Stepwise mutation of a minibinder against Longimonas sigma-24

The target was the RNA polymerase subunit sigma-24 from Longimonas, or possibly one domain of it. The binding site lay mainly on helices and combined aliphatic and aromatic side chains with several arginines. Nothing was measured experimentally; all structures and binding outcomes were computed.

The target sequence was: MDASTPPDDGSVSPSNDPFEELFRQVYPDLRSYGRRLTTRTAVVEDAIQEVFMALWRSDTAVGDLTHPRSYLLSALRRQILGHLQTERKLHTRHDDHAKETPAFIGTYEDLIVAHERRSEQHTKVKAALSTLSERRHEALYLRFRHGLTHQEVADVMDIAHQTARNYVSEALLHIRQHIKAVDAS

The 64-residue starting binder was: MSKIEEIRELLKNGNLEEAKALLFKGLKEAIDEYFDSKDASPEERKEASEELFQYMNLFLTIFL

In silico complex, binder last:
């Protein structure tokens, strides 16, 4: 009888398993960030699975992680970028392989997205975000979409703390400037 | 209702241009206050940072 029962039969209670609780808390962050690194959803999901399996195999107690969200985001970034770099090395002479970073496309309720796609202001703001360097855009995203501190951003991106602070500050100034341009019309 | 909650309600009701105007104005003001508060008290800096976080988070959710 137990062989055909649901997967959670006697295995894990959400209130008692710190590993499963961490997975539930952080999975949305990992998926959201991973989709900014590549449009290939299967690559993102496989990388998330590999990150959690590596943590499980390491015997690291979940409670011993000082910054579990930034730790997992850093591991995910390394996993995805490593995968993309390996694919480039396996492909010979394909002119299309230079672009690793997907377009930053927000997802939202269908009704609101449809209205935004038709607005001139939406087009100008999206263009302004796309003119932000990829690294400054990534730092801004980690800082404000995922709520990381500047040090955690630095750890995830493998950059100096001051560089992370600079990227965020420069991104904020860039956006402020383009909001002024939207109002000028 | 907070200004952020007002913007979210306008979005849900389909008042998109009014929601965007309030969001852009609030975000610009929050960025300005964030930079203008660098020499302020720790409490004032924290408040400015929390305000910026709310507006920027919503902005990135909608436009990114």
């Amino acid at each position: 009888m137990d062989a055909s029962t649901p997967p959670d039969d006697g295995s894990v209670s959400p209130s008692n398993d710190p590993f499963e609780e961490l997975f539930r808390q952080v999975y949305p962050d990992l998926r959201s960030y991973g989709r900014r690194l590549t449009t290939r959803t299967a690559v993102v999901e496989d990388a998330i699975q590999e990150v959690f399996m590596a943590l499980w195999r390491s015997d690291t107690a979940v409670g011993d992680l000082t910054h579990p969200r930034s730790y997992l985001l850093s591991a995910l970034r390394r996993q995805i970028l490593g995968h993309l770099q390996t694919e480039r090395k396996l492909h010979t002479r394909h002119d299309d392989h230079a672009k690793e970073t997907p377009a930053f496309i927000g997802t939202y309720e269908d009704l609101i997205v449809a209205h935004e796609r038709r607005s001139e202001q939406h087009t100008k703001v999206k263009a302004a975000l796309s003119t932000l360097s990829e690294r400054r855009h990534e730092a801004l995203y980690l800082r404000f979409r995922h709520g990381l501190t500047h040090q955690e951003v630095a750890d995830v991106m493998d950059i100096a703390h001051q560089t992370a602070r600079n990227y965020v500050s420069e991104a904020l100034l860039h956006i402020r400037q383009h909001i002024k341009a939207v109002d000028a019309s | 209702m907070s200004k952020i909650e007002e913007i979210r309600e306008l979005l849900k009701n389909g008042n998109l241009e009014e929601a965007k105007a309030l969001l852009f104005k609030g975000l610009k003001e929050a960025i300005d206050e964030y930079f203008d508060s660098k020499d302020a008290s720790p409490e004032e800096r924290k408040e400015a940072s929390e305000e910026l976080f709310q507006y920027m988070n919503l902005f990135l959710t909608i436009f990114l």

In the starting model, the binder's second helix lay against target residues including Val125, Leu172 and Arg176, while its third helix met target Leu140 and Phe144. Each step mutated the incumbent, meaning the best binder design so far.

Binding was first evaluated for p.Lys12Arg, which was predicted neither to help nor to hurt. In the binder's first helix, neither lysine nor arginine made lasting contact with the target, and the exchange preserved the charge. The starting design remained the incumbent.

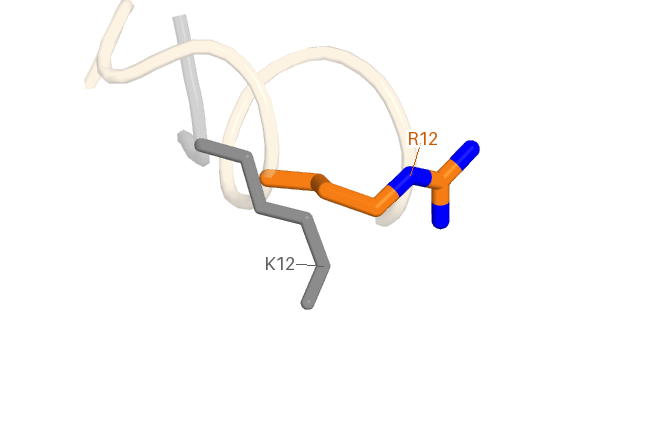
The p.Lys12Arg site, with the old side chain gray and the new one orange; target residues, blue in close-ups, were too distant to be drawn. In every panel, a dashed line is a polar contact in that particular model; the text follows the consensus of the predictions, so the two can differ.

Checked in silico, p.Thr61Gln made no appreciable difference and was not kept. Threonine in the binder's third helix grazed target Thr107 and Arg145, and glutamine grazed only the latter, suggesting a peripheral position.

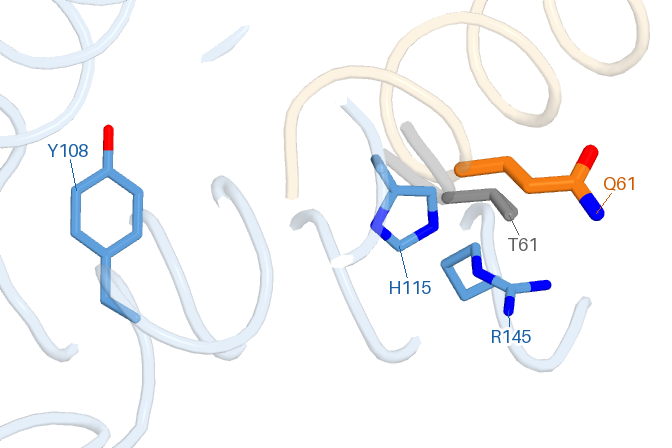
The p.Thr61Gln site with target Tyr108, His115 and Arg145.

The pair p.Leu60Val and p.Leu64Ser registered a rise in predicted affinity and became the incumbent. In the third helix, valine retained leucine's contact with target Leu140 and added Phe144 and Arg145. At the binder's end, serine gave up packing against target Leu129 and Tyr141, kept the backbone hydrogen bond to Arg36, and formed a hydrogen bond to His137. Either the new packing or the polar contact could have contributed, since the mutations were not separated.

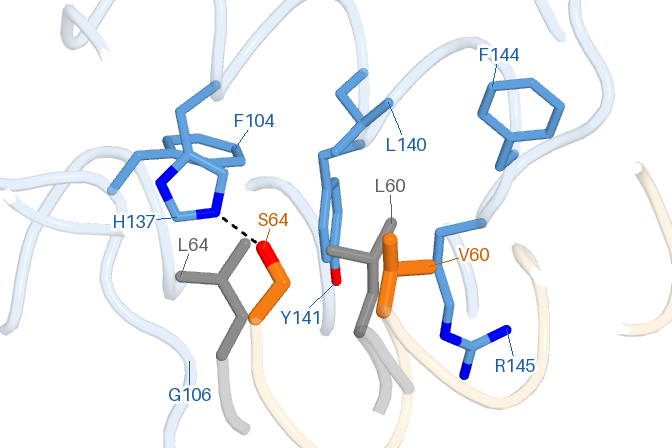
The p.Leu60Val and p.Leu64Ser sites with target His137, Leu140, Tyr141, Phe144 and Arg145.

For p.Asp32Leu, the model expected binding to fall, and aspartate was retained. This second-helix residue had formed a salt bridge with target Arg176. Leucine still rested against the arginine but could not complement its charge, which probably accounted for the loss.

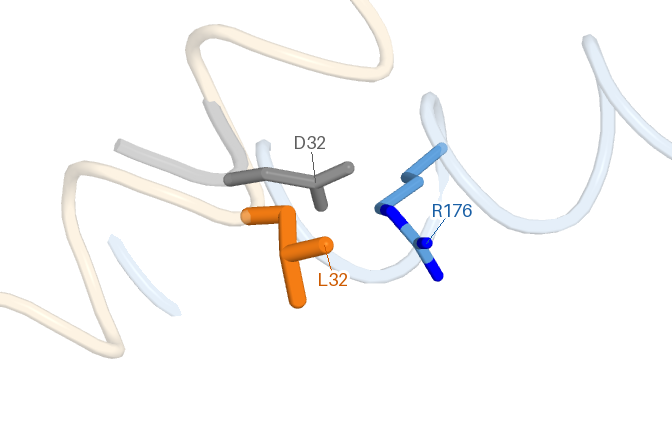
The p.Asp32Leu site with target Arg176.

Predicted binding by the p.Val60Phe variant surpassed that of the incumbent, which it replaced. Phenylalanine kept valine's contacts with target Leu140, Phe144 and Arg145 and also reached Tyr141. A large ring plausibly filled this partly aromatic surface better. The binder also shifted, however, and its Lys28 gained a salt bridge to target Asp183, so the benefit may not have been wholly local.

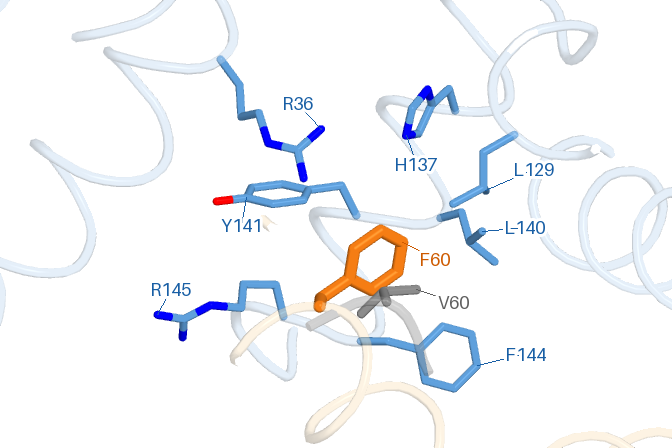
The p.Val60Phe site with target Leu140, Tyr141, Phe144 and Arg145.

When p.Leu16Glu was tried, binding rose according to the model, and the mutation was carried forward. Binder Leu16, in the second helix, had touched target His115 in the starting design, but by this stage neither it nor the replacing glutamate held a steady contact. The contacts did not explain the gain.

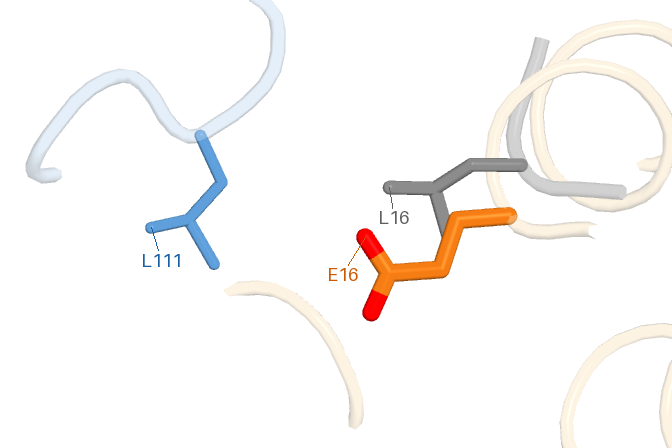
The p.Leu16Glu site with target Leu111.

Binding was next evaluated for p.Ile31Leu, which was predicted to hurt and was discarded. From the second helix, isoleucine lay against target Ile175 and Arg176, whereas leucine met Leu172 and Arg176. Elsewhere, binder Leu52 lost contact with target Phe144. Because the two isomers are similarly hydrophobic, the result suggested that side-chain shape mattered here.

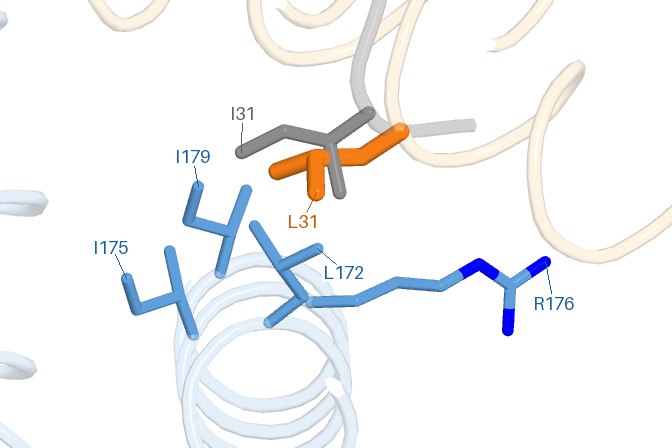
The p.Ile31Leu site with target Leu172, Ile175, Arg176 and Ile179.

In silico, p.Phe24Leu looked like a downgrade, and the incumbent stood. The second-helix ring had covered target Gln121, His122 and Val125; leucine lost His122 and touched Ile179 instead. The binder moved, and its Asp36 lost a salt bridge to target Arg176. The shorter side chain may have been unable to hold the previous arrangement.

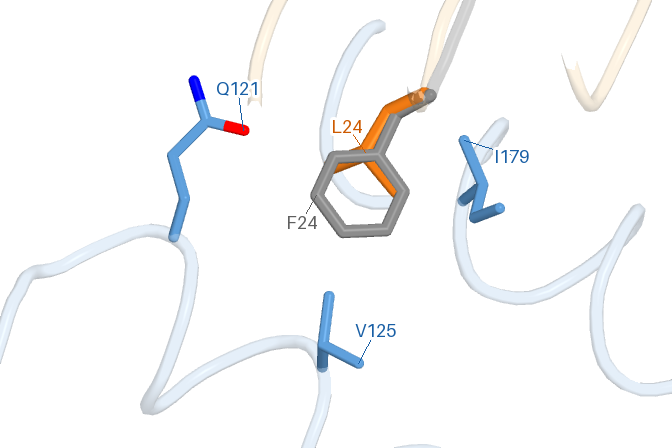
The p.Phe24Leu site with target Gln121, Val125 and Ile179, the old binder superimposed on the new pose.

The pair p.Ile31Ala and p.Asn57Val registered a steep fall in predicted affinity and was rejected. Binder Ile31 had packed against target Ile175 and Arg176, while binder Asn57 had hydrogen-bonded to the backbone of target Phe144 and Arg145. The variant could not be placed reliably, so its contacts were unknown. Alanine offers less packing surface and valine's side chain cannot form hydrogen bonds; either loss, or both, could have been responsible.

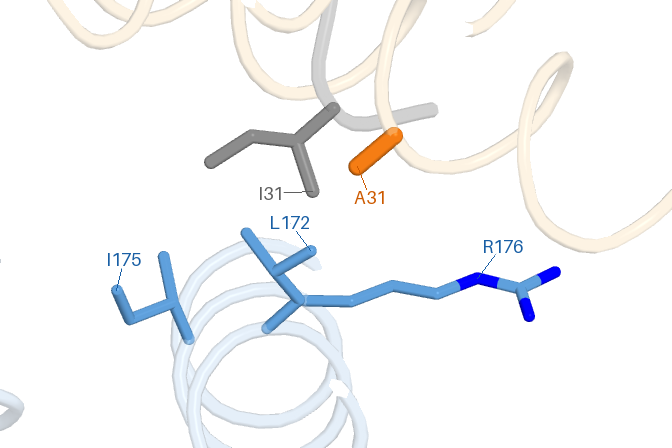
The p.Ile31Ala site with target Leu172, Ile175 and Arg176.

For p.Lys28Ala, the model expected binding to hold, and the incumbent was unchanged. Both side chains touched target Ile179 from the second helix, and lysine's earlier salt bridge was already absent. Its charge seemed dispensable, although a new salt bridge between binder Asp32 and target Lys180 may have compensated.

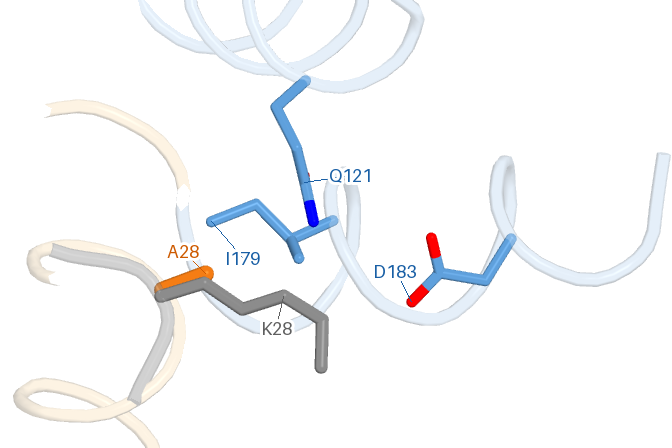
The p.Lys28Ala site with target Gln121, Ile179 and Asp183.

Computed binding by the p.Phe24Asn variant trailed that of the incumbent, so phenylalanine stayed. In a shifted pose, asparagine left target Gln121, His122 and Val125 for Thr123 and Lys124, hydrogen-bonding to the latter's backbone. That bond apparently did not repay the loss of the ring's broad nonpolar contact.

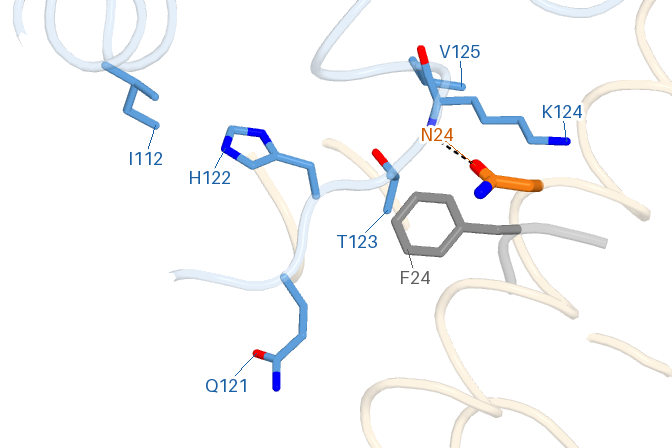
The p.Phe24Asn site with target Ile112 and Gln121 through Val125.

When p.Thr61Arg was tried, modelled binding held steady, and the mutation was not adopted. Where threonine had only brushed target Arg145, arginine packed against it, bringing two positive charges together. Added contact may have offset the repulsion, or both may have mattered little at this edge.

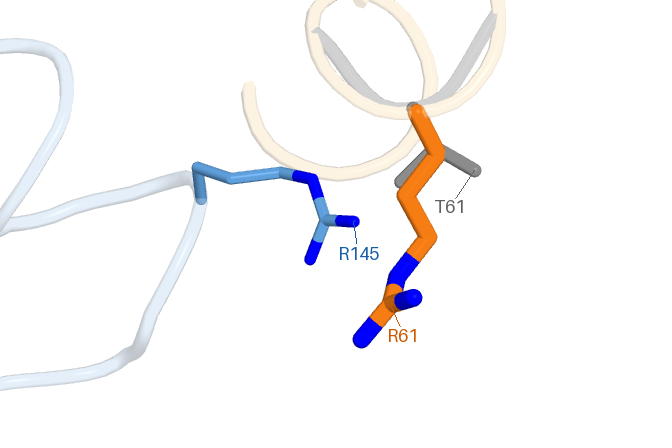
The p.Thr61Arg site with target Arg145.

Binding was evaluated for p.Phe24Tyr with p.Phe60Asn, which together were predicted to hurt it severely and were dropped. No dependable bound arrangement emerged. Tyrosine added a hydroxyl to the ring that had faced target Gln121, His122 and Val125, while asparagine removed the ring spanning target Tyr108, Leu140, Tyr141, Phe144 and Arg145. The latter was the larger chemical change, but neither was tested alone.

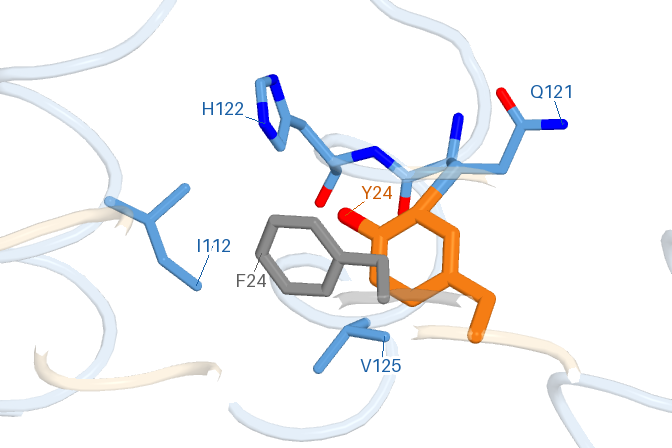
The p.Phe24Tyr site with target Ile112, Gln121, His122 and Val125.

Checked in silico, p.Leu52Ile with p.Thr61Asp looked like a major downgrade and was set aside. In the third helix, isoleucine kept leucine's contacts with target Phe144 and Leu172. Aspartate, like threonine, skimmed target Arg145, and it also brushed Leu111. Elsewhere, binder Phe24 and Tyr34 lost target His122 and Leu172, respectively, while other contacts formed. These changes did not clearly explain so large a loss or assign it to either mutation.

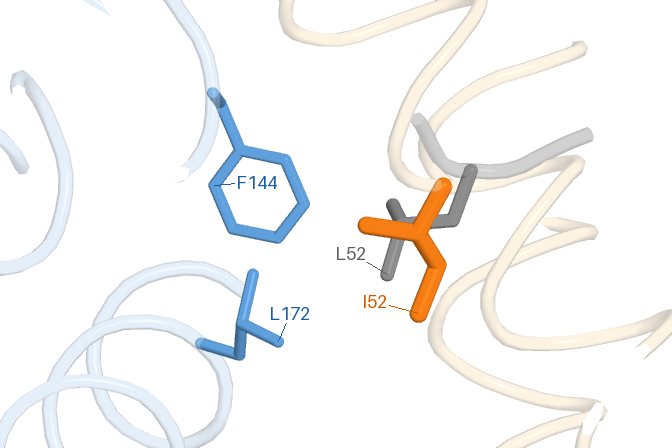
The p.Leu52Ile site with target Phe144 and Leu172.

Predicted affinity was flat for p.Phe24Met, leaving the incumbent in place. Methionine lost target Gln121 but retained His122 and Val125, and binder Lys20 gained a salt bridge to target Asp110. A long, flexible, nonpolar side chain could apparently substitute for the ring, perhaps because it preserved the target His122 contact that leucine and asparagine had lost.

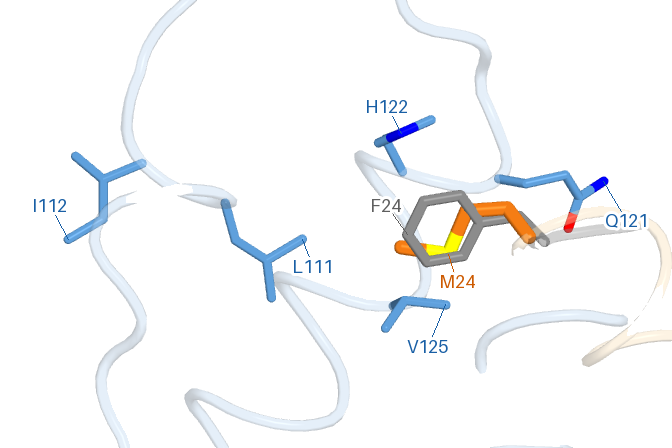
The p.Phe24Met site with target Leu111, Ile112, Gln121, His122 and Val125.

For p.Phe24Lys with p.Lys28Leu, the model expected binding to fall sharply, and neither was kept. Binder Lys24 abandoned target Gln121, His122 and Val125 for Ile179, while binder Leu28 added target Arg176 and Lys180 to the existing Ile179 contact. The binder shifted, and its Asp36 lost the salt bridge to target Arg176. A charge at binder position 24 may have suited the patch poorly, although its effect was not isolated.

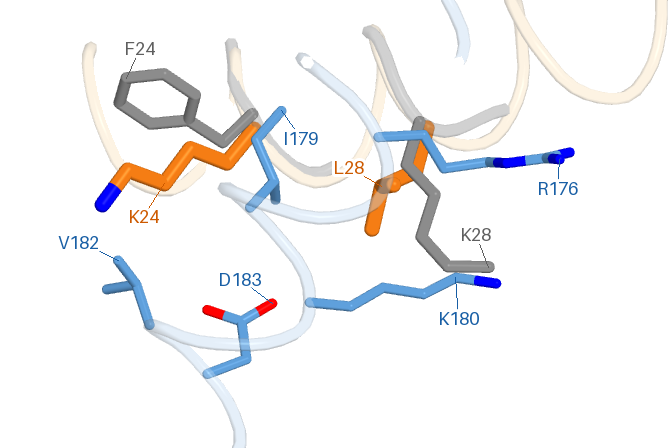
The p.Phe24Lys and p.Lys28Leu sites with target Arg176, Ile179 and Lys180, the old binder superimposed on the new pose.

The best design overall carried p.Leu16Glu, p.Leu60Phe (reached through valine) and p.Leu64Ser. Its predicted binding was far better than that of the starting design, and its interface was modelled with confidence.

Its sequence was: MSKIEEIRELLKNGNEEEAKALLFKGLKEAIDEYFDSKDASPEERKEASEELFQYMNLFFTIFS

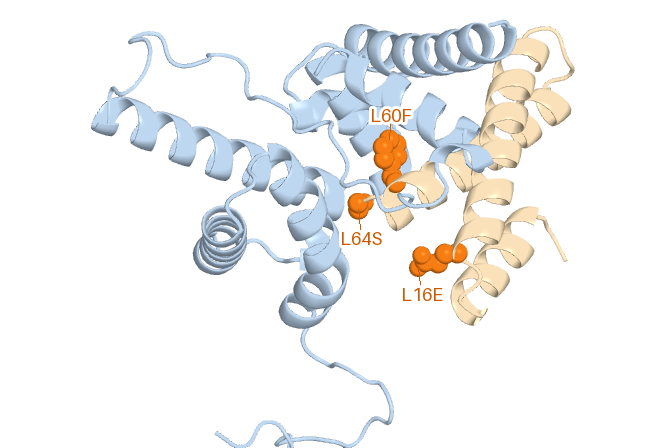
The final complex, with the target pale blue, the binder pale orange and side chains differing from the start shown as orange spheres.

Taken together, the predictions favored a hydrophobic face on two binder helices, supported by specific polar contacts. On the second helix, they favored phenylalanine or methionine at position 24 against target His122 and Val125, isoleucine at 31 against target Ile175 and Arg176, and aspartate at 32 to pair with that arginine. On the third, they favored phenylalanine at 60 against target Leu140, Tyr141 and Phe144. Binder Leu52 and the hydrogen-bonding Asn57 seemed prudent to keep, though each was changed only in a pair. Binder Glu16 and Ser64 belonged to the favored design without steady contacts in its final model, and positions 12, 28 and 61 tolerated the single mutations tried. The predictions disfavored leucine or asparagine at binder position 24, altered branching at 31 and loss of the charge at 32, and they strongly disfavored the pairs that replaced a central hydrophobic side chain with a small, polar or charged one.